# Substitutions in a minibinder against a Knr4/Smi1-like protein

The target was a Knr4/Smi1-like domain-containing protein from Acetivibrio: MDYKEQILKLIQDYGEEDDFTGVSNSANILKVEEMLGLKLPKSYKWFIENYGHGGINGVEVYGISKADIPSCVRHTNNYRQYGLPVELVVIENCDEWLYCIDTGKMVDDECPIVRWDKNSKSTFLSFNNFYEYLYNRFNDNID

The starting binder had 75 residues: SPSSSSSSPAALARALASGLTRAEFYRKARIGKKAERFLEEDPNGKDYEGLKKQYEIAKKAGLKDYEEIFAKKLQ

The predicted pose of the binder on its target:
């Protein structure tokens, strides 16, 4: 079972009402890419299209929420002011670090996921792609 | 952001030290994350029914930081 299938099963088994903001259309994703000045990986676009913004088990993944500015744009722009490399897209705030998509290393429409440490401003490879990231984050918080 | 929205390893460690179970911690963190998202989505407090709903959820869950924030916005 690949990571996408495992993610769908986790959402089915552990999802609760209002865990996600809901579906978004392709036009809104193109607008996000314009606002960021970056191309997004196919897997992350799939997440935004089907779920918008959110997560299960205390995980909150940025994307397109109901806010005027998409959450992934808002948080990426915020941290660009504090030294976030321009090719990184912020997808989760873990207090001491951010999980980010490294769009500077896109291969076959997919990108690695990195940690960006807020204090040291160092970047560390964490996952090979968004599906691996999402599965591991959703699965780590299961009791 | 209020600490009740955190699901970080450091936040988990502090919660366990204070006597919460992992299940209680993640349930509260889930509620806190949704509360924080609501605040980002309605910064000016225009959704009164949503504010009331979030207030009751935070109160029932014992999230005093969010309970106080929402109570203030409902005044």
């Amino acid at each position: 079972m690949d990571y996408k299938e495992q993610i769908l099963k986790l959402i089915q088994d552990y999802g609760e009402e209002d865990d996600f903001t809901g579906v978004s259309n392709s036009a809104n994703i193109l607008k996000v890419e314009e606002m960021l000045g970056l191309k997004l990986p196919k897997s992350y676009k799939w997440f935004i299209e089907n779920y918008g913004h959110g997560g299960i088990n205390g995980v909150e993944v940025y994307g397109i929420s109901k806010a005027d500015i998409p959450s992934c744009v808002r948080h990426t722009n915020n941290y660009r002011q504090y030294g976030l490399p321009v090719e990184l897209v912020v997808i989760e705030n873990c207090d001491e670090w951010l999980y980010c998509i490294d769009t500077g290393k896109m291969v076959d429409d997919e990108c690695p996921i990195v940690r960006w440490d807020k204090n040291s401003k160092s970047t560390f490879l964490s996952f090979n792609n968004f599906y691996e990231y999402l599965y591991n984050r959703f699965n780590d918080n299961i009791d | 952001s209020p600490s009740s929205s955190s699901s970080s390893p450091a936040a988990l460690a502090r919660a366990l030290a204070s006597g919460l179970t992992r299940a209680e911690f993640y349930r509260k963190a889930r509620i806190g994350k949704k509360a924080e998202r609501f605040l980002e989505e309605d910064p000016n407090g225009k959704d009164y029914e949503g504010l009331k709903k979030q207030y009751e959820i935070a109160k029932k869950a014992g999230l005093k930081d969010y309970e106080e924030i929402f109570a203030k916005k409902l005044q």

The site consisted mostly of target loops, including the acidic E16–D19 stretch, H53–E60 and S65–A67. The binder faced it mainly with helix 2, while its N-terminal loop and helix 1 reached target D95 and W97. All structures and outcomes here were computed, and none was measured. Each round modified the current lead and was compared with it.

## Round 1: R30K+E41N

In helix 2, R30 contacted target Y14 and I56 and formed salt bridges with E16 and D19. E41 lay against target S65–A67, hydrogen-bonding to the K66 backbone. Predicted affinity fell sharply. K30 retained only the E16 salt bridge and N41 only its K66 contacts, so either could have been responsible.

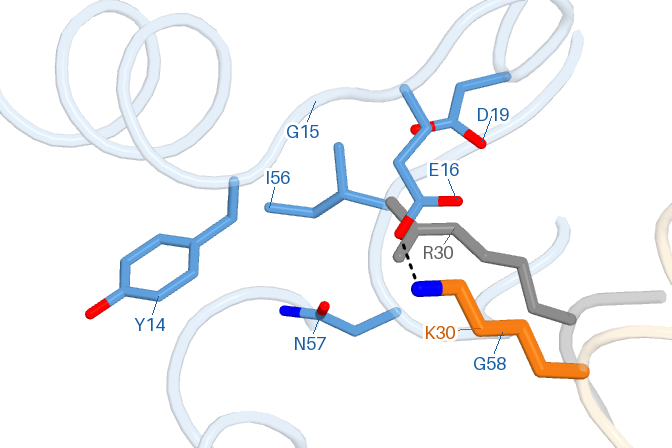
R30K near target E16, D19 and I56, with the old side chain gray, the new one orange and target residues blue. The close-ups each come from a single predicted structure, whose polar contacts are dashed; only those that persist from model to model count as bonds in the text.

## Round 2: P9S+E40I

P9 in helix 1 rested on target W97, and E40 in helix 2 hydrogen-bonded to target H75. The variant scored far below the lead. No reliable pose emerged, leaving the loss of proline's ring inseparable from that of glutamate's carboxylate.

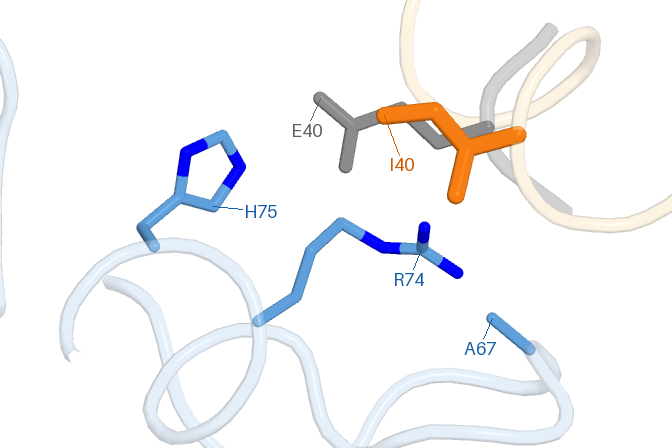
E40I near target R74 and H75, overlaid on the earlier pose.

## Round 3: R37K+E40K

R37 in helix 2 hydrogen-bonded to the backbone of target D18, D19 and H53, lay against T21 and H53, and paired with E60. E40 engaged target H75. The pair was predicted to be very harmful. The binding geometry was uncertain, although lysine's fewer hydrogen-bond donors at 37 or the charge reversal at 40 could have contributed.

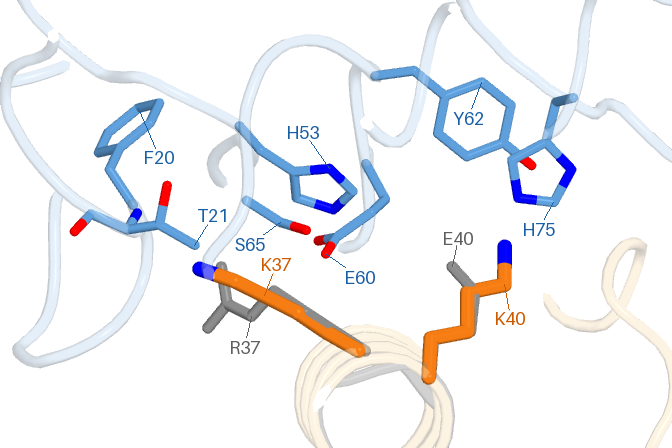
R37K+E40K near target T21, H53, E60 and H75, overlaid on the earlier pose.

## Round 4: K33L+E41R

K33 in helix 2 lay against target E60, and E41 against S65–A67. These substitutions were predicted to weaken binding greatly, and the complex could not be modelled confidently. Removing a positive charge near target E60 and adding one near K66 were both plausible causes.

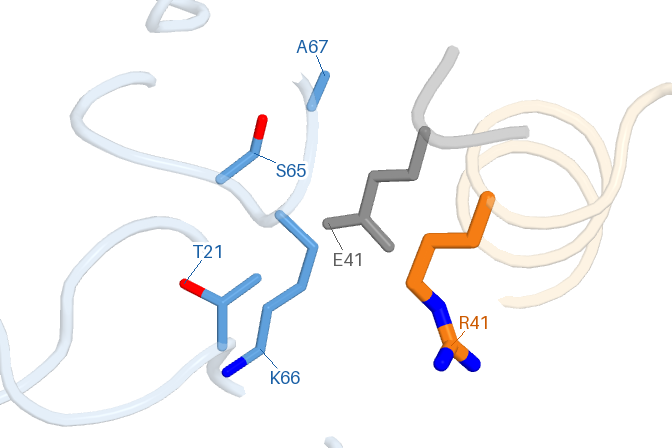
E41R near target S65, K66 and A67.

## Round 5: A29V

A29 in helix 2 had no consistent target partner. The variant outperformed the lead in silico and replaced it. V29 packed against target G58, probably because glycine leaves room for a compact nonpolar group. The gain came despite lost hydrogen bonds from binder S7 and S8.

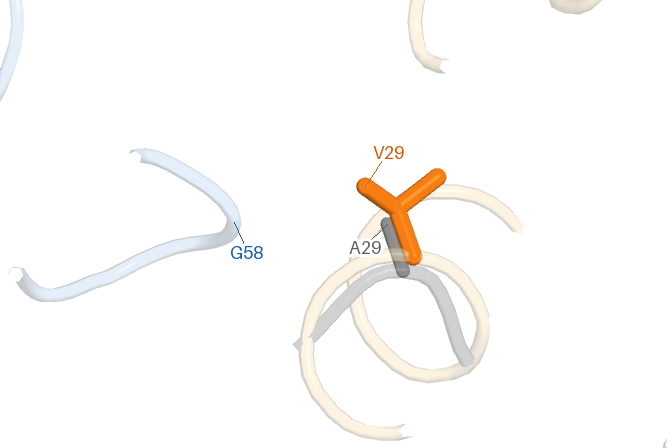
A29V near target G58.

## Round 6: E41L

E41 contacted target S65–A67 and the K66 backbone. Leucine alone was predicted to be very harmful, and gave no dependable pose. Its side chain cannot hydrogen-bond, which suggested that this loop needed a polar partner.

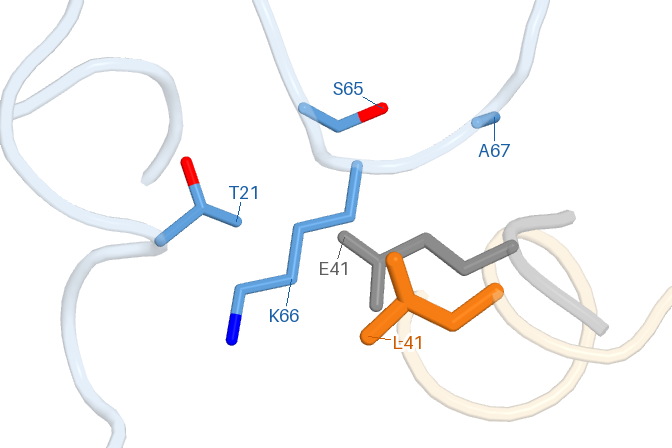
E41L near target S65, K66 and A67.

## Round 7: R30H

R30 reached target Y14, E16, D19 and I56. Predicted affinity rose, and the variant became the current lead. H30 hydrogen-bonded to target D19 and the G58 backbone while packing against I56 and G58. A compact ring offering both kinds of contact apparently suited this spot better than a long, charged chain.

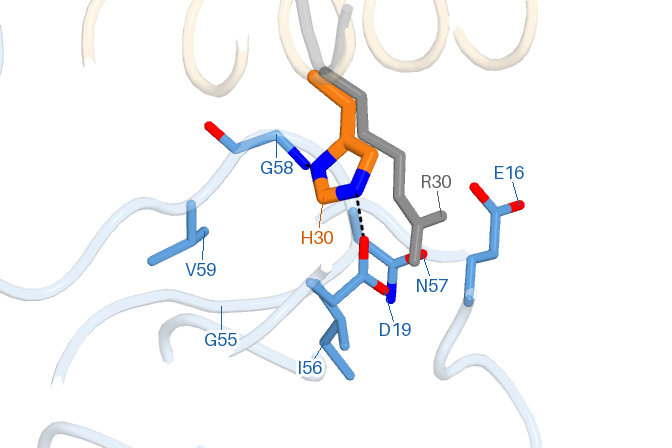
R30H near target E16, D19, I56 and G58.

## Round 8: K34G+R37K

K34 in helix 2 contacted target E17 and D18 and formed a salt bridge with D19, while R37 bridged the same loop to H53 and E60. The variant scored far below the lead, without a trustworthy pose. Glycine removes a charge and tends to destabilize helices, but its effect was not separated from that of R37K.

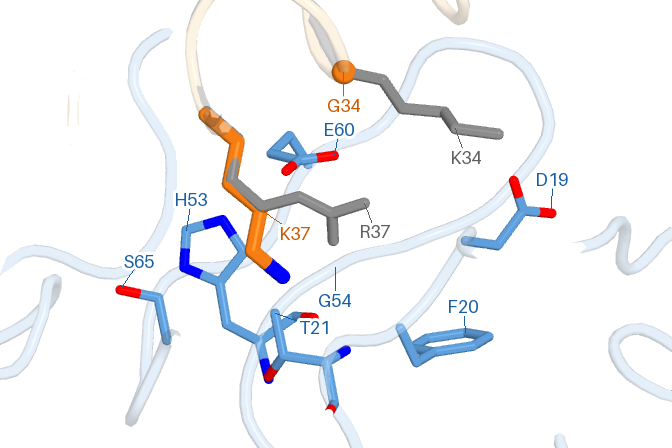
K34G+R37K near target D19, H53 and E60, overlaid on the earlier pose.

## Round 9: K33D+E41K

K33 touched target E60 and now also hydrogen-bonded to the N93 backbone, and E41 lay along S65–A67. Predicted affinity fell steeply, and the binder's placement was uncertain. Either reversal might have caused repulsion, D33 with target E60 or K41 with target K66.

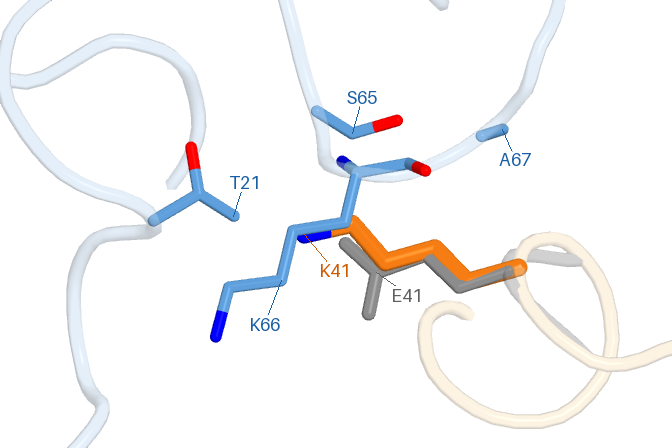
E41K near target S65, K66 and A67, overlaid on the earlier pose.

## Round 10: V29Q

V29 rested against target G58. The variant underperformed in silico. Q29 only grazed G58, and a new contact between binder R22 and target D143 did not compensate. Valine's short, branched shape seemed to fit better than either alanine or flexible, polar glutamine.

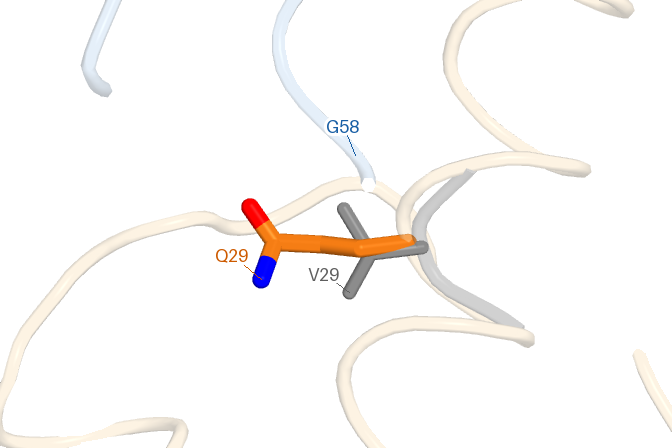
V29Q near target G58.

## Round 11: R27D+R37Y

R27 in helix 2 formed a salt bridge with target E16, and R37 engaged D18, D19, T21, H53 and E60. The pair was predicted to weaken binding severely. D27 had no stable partner. Y37 contacted target T21, H53, S65 and K66 but lost the acidic residues, and binder V29 left G58. Lost charge pairing at either position offered a likely explanation.

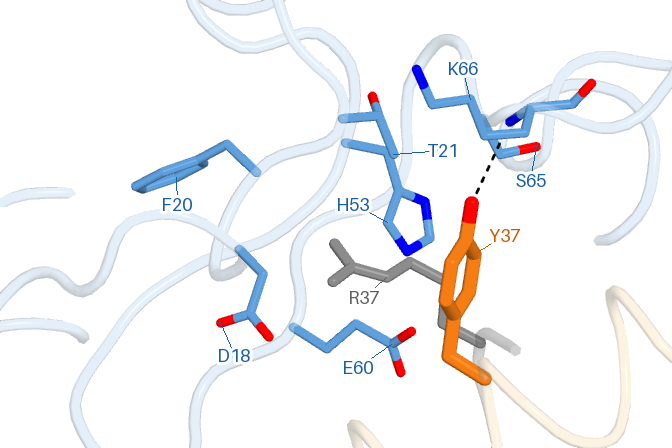
R37Y near target T21, H53, E60 and S65.

## Round 12: A23K

A23 in helix 2 hydrogen-bonded to target D143 through its own backbone. Lysine was predicted to be harmless but no better, and was not retained. K23 made no lasting contact, suggesting that a nearby acid did not guarantee a salt bridge.

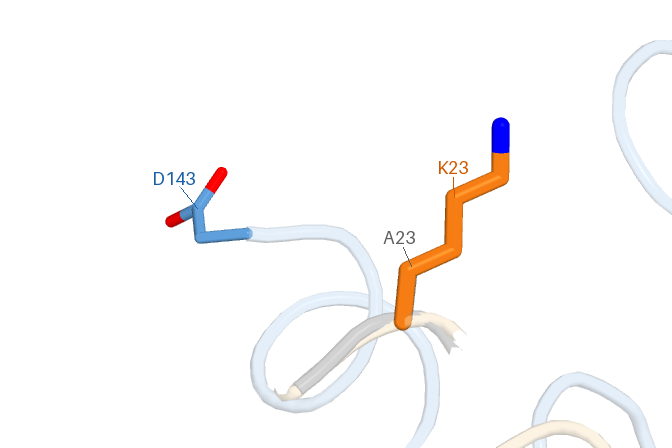
A23K near target D143.

## Round 13: S7N+E41D

S7 in the N-terminal loop made a backbone hydrogen bond to target D95, and E41 lay against S65–A67. The pair was predicted to strengthen binding and was carried forward. N7 hydrogen-bonded to target E92 and the G58 backbone, and D41 to S65 and the backbone of K66 and A67. The amide and the shorter carboxylate may both have fitted better, but neither was tested alone.

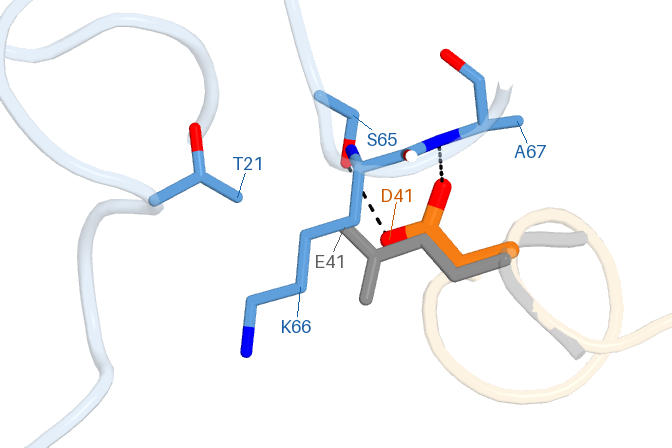
E41D near target S65, K66 and A67.

## Round 14: Y26F

Y26 in helix 2 packed against target N141 and hydrogen-bonded to it. The variant scored level with the lead, which was kept. F26 preserved the packing without the hydrogen bond, so the hydroxyl appeared dispensable.

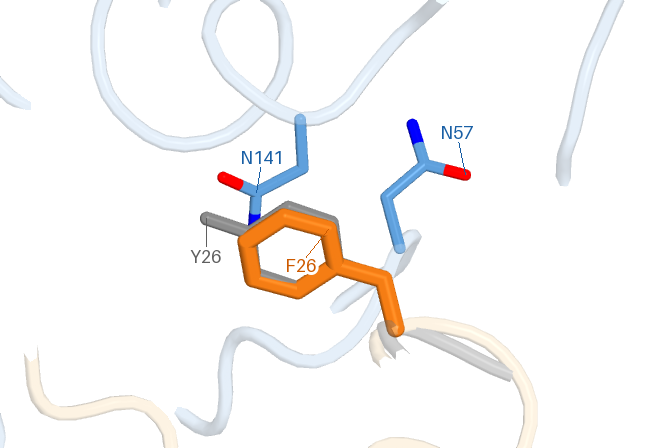
Y26F near target N57 and N141.

## Round 15: K33Y+R37N

K33 contacted target E60 and N93, while R37 engaged D18, D19, T21, H53 and E60. The variant underperformed badly in silico. Y33 lay along target G58–E60, N37 reached only H53, and binder N7 and E40 lost their earlier hydrogen bonds. Removing both positive charges beside E60 was probably costly, though each one's share was unknown.

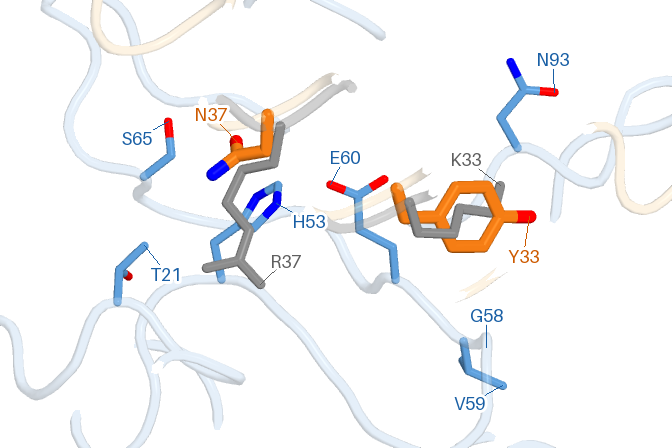
K33Y+R37N near target H53 and G58–E60.

## Round 16: S8V

S8 in the N-terminal loop only brushed target C94 and D95. Valine was predicted to be harmful. V8 found no steady partner, and hydrogen bonds from binder S6 and N7 to target D95, G58 and E92 disappeared. The branched side chain may have shifted the loop.

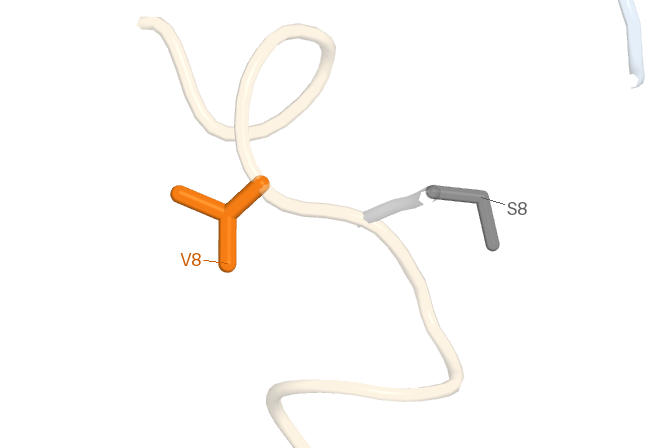
S8V, with the previous binder overlaid on the new pose and no target residue close enough to draw.

## Round 17: R22Q

R22 in helix 2 hydrogen-bonded to the backbone of target D140. Predicted affinity was essentially unchanged, and arginine was kept. Q22 made only marginal contact with target D140 and N141, implying that the original bond contributed little.

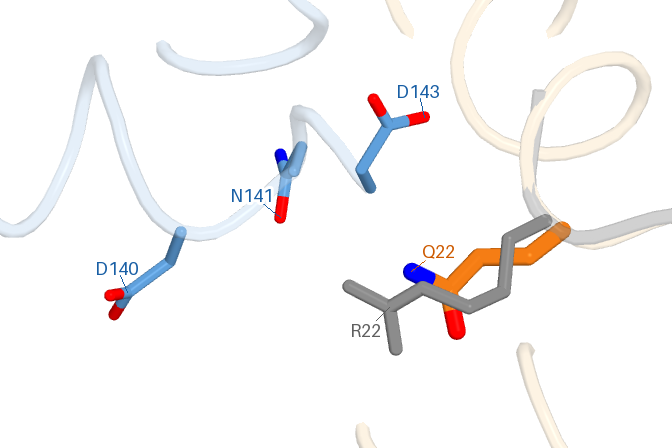
R22Q near target D140, N141 and D143.

## Round 18: R37K

R37 hydrogen-bonded to the backbone of target D18 and D19, lay against T21 and H53, and formed a salt bridge with E60. The variant scored below the lead. K37 hydrogen-bonded to T21 and touched H53 but lost D18, D19 and E60, and binder N7 and Y26 also lost hydrogen bonds. Charge alone apparently could not replace arginine's broad guanidinium group.

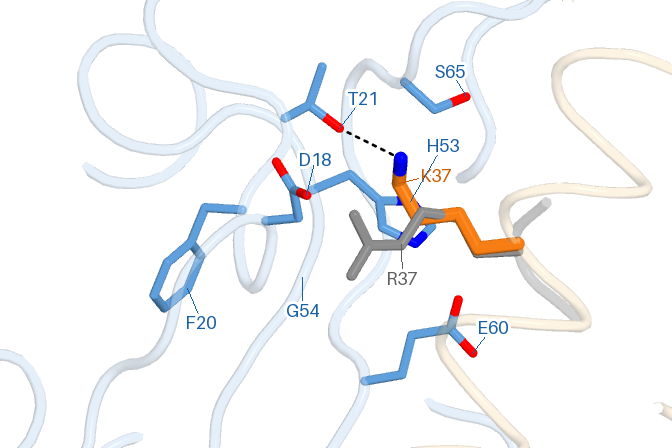
R37K near target D18, T21, H53 and E60.

## Final design

The best design carried S7N+A29V+R30H+E41D. It scored far above the start, and its interface was predicted with confidence.

Its sequence was: SPSSSSNSPAALARALASGLTRAEFYRKVHIGKKAERFLEDDPNGKDYEGLKKQYEIAKKAGLKDYEEIFAKKLQ

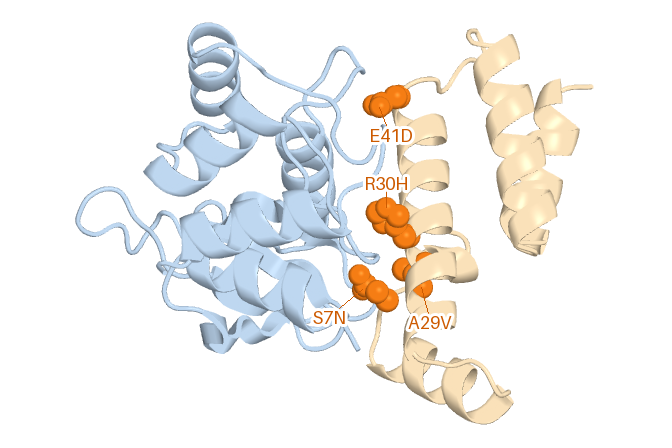
The final complex, with the target pale blue, the binder pale orange and side chains differing from the start as orange spheres.

## What the predictions favored

Helix 2 carried most of the interface. The predictions favored arginine at binder position 37, linking target D18, D19, H53 and E60, with compact valine at 29 against G58 and histidine at 30 against D19, I56 and G58. Position 41 suited an acid facing target S65–A67. Aspartate there was favored together with asparagine at 7, which reached target G58 and E92.

The models also supported keeping R27, K33 and K34 beside the target's acids, E40 at target H75 and P9 on target W97, although these were changed only in pairs. The substitutions tried at positions 22, 23 and 26 made little difference.

The clearest choices to avoid were leucine at 41, lysine at 37, glutamine at 29 and valine at 8, each predicted to weaken binding on its own. Pairs that stripped positive charge from the target's acidic patch were also strongly disfavored.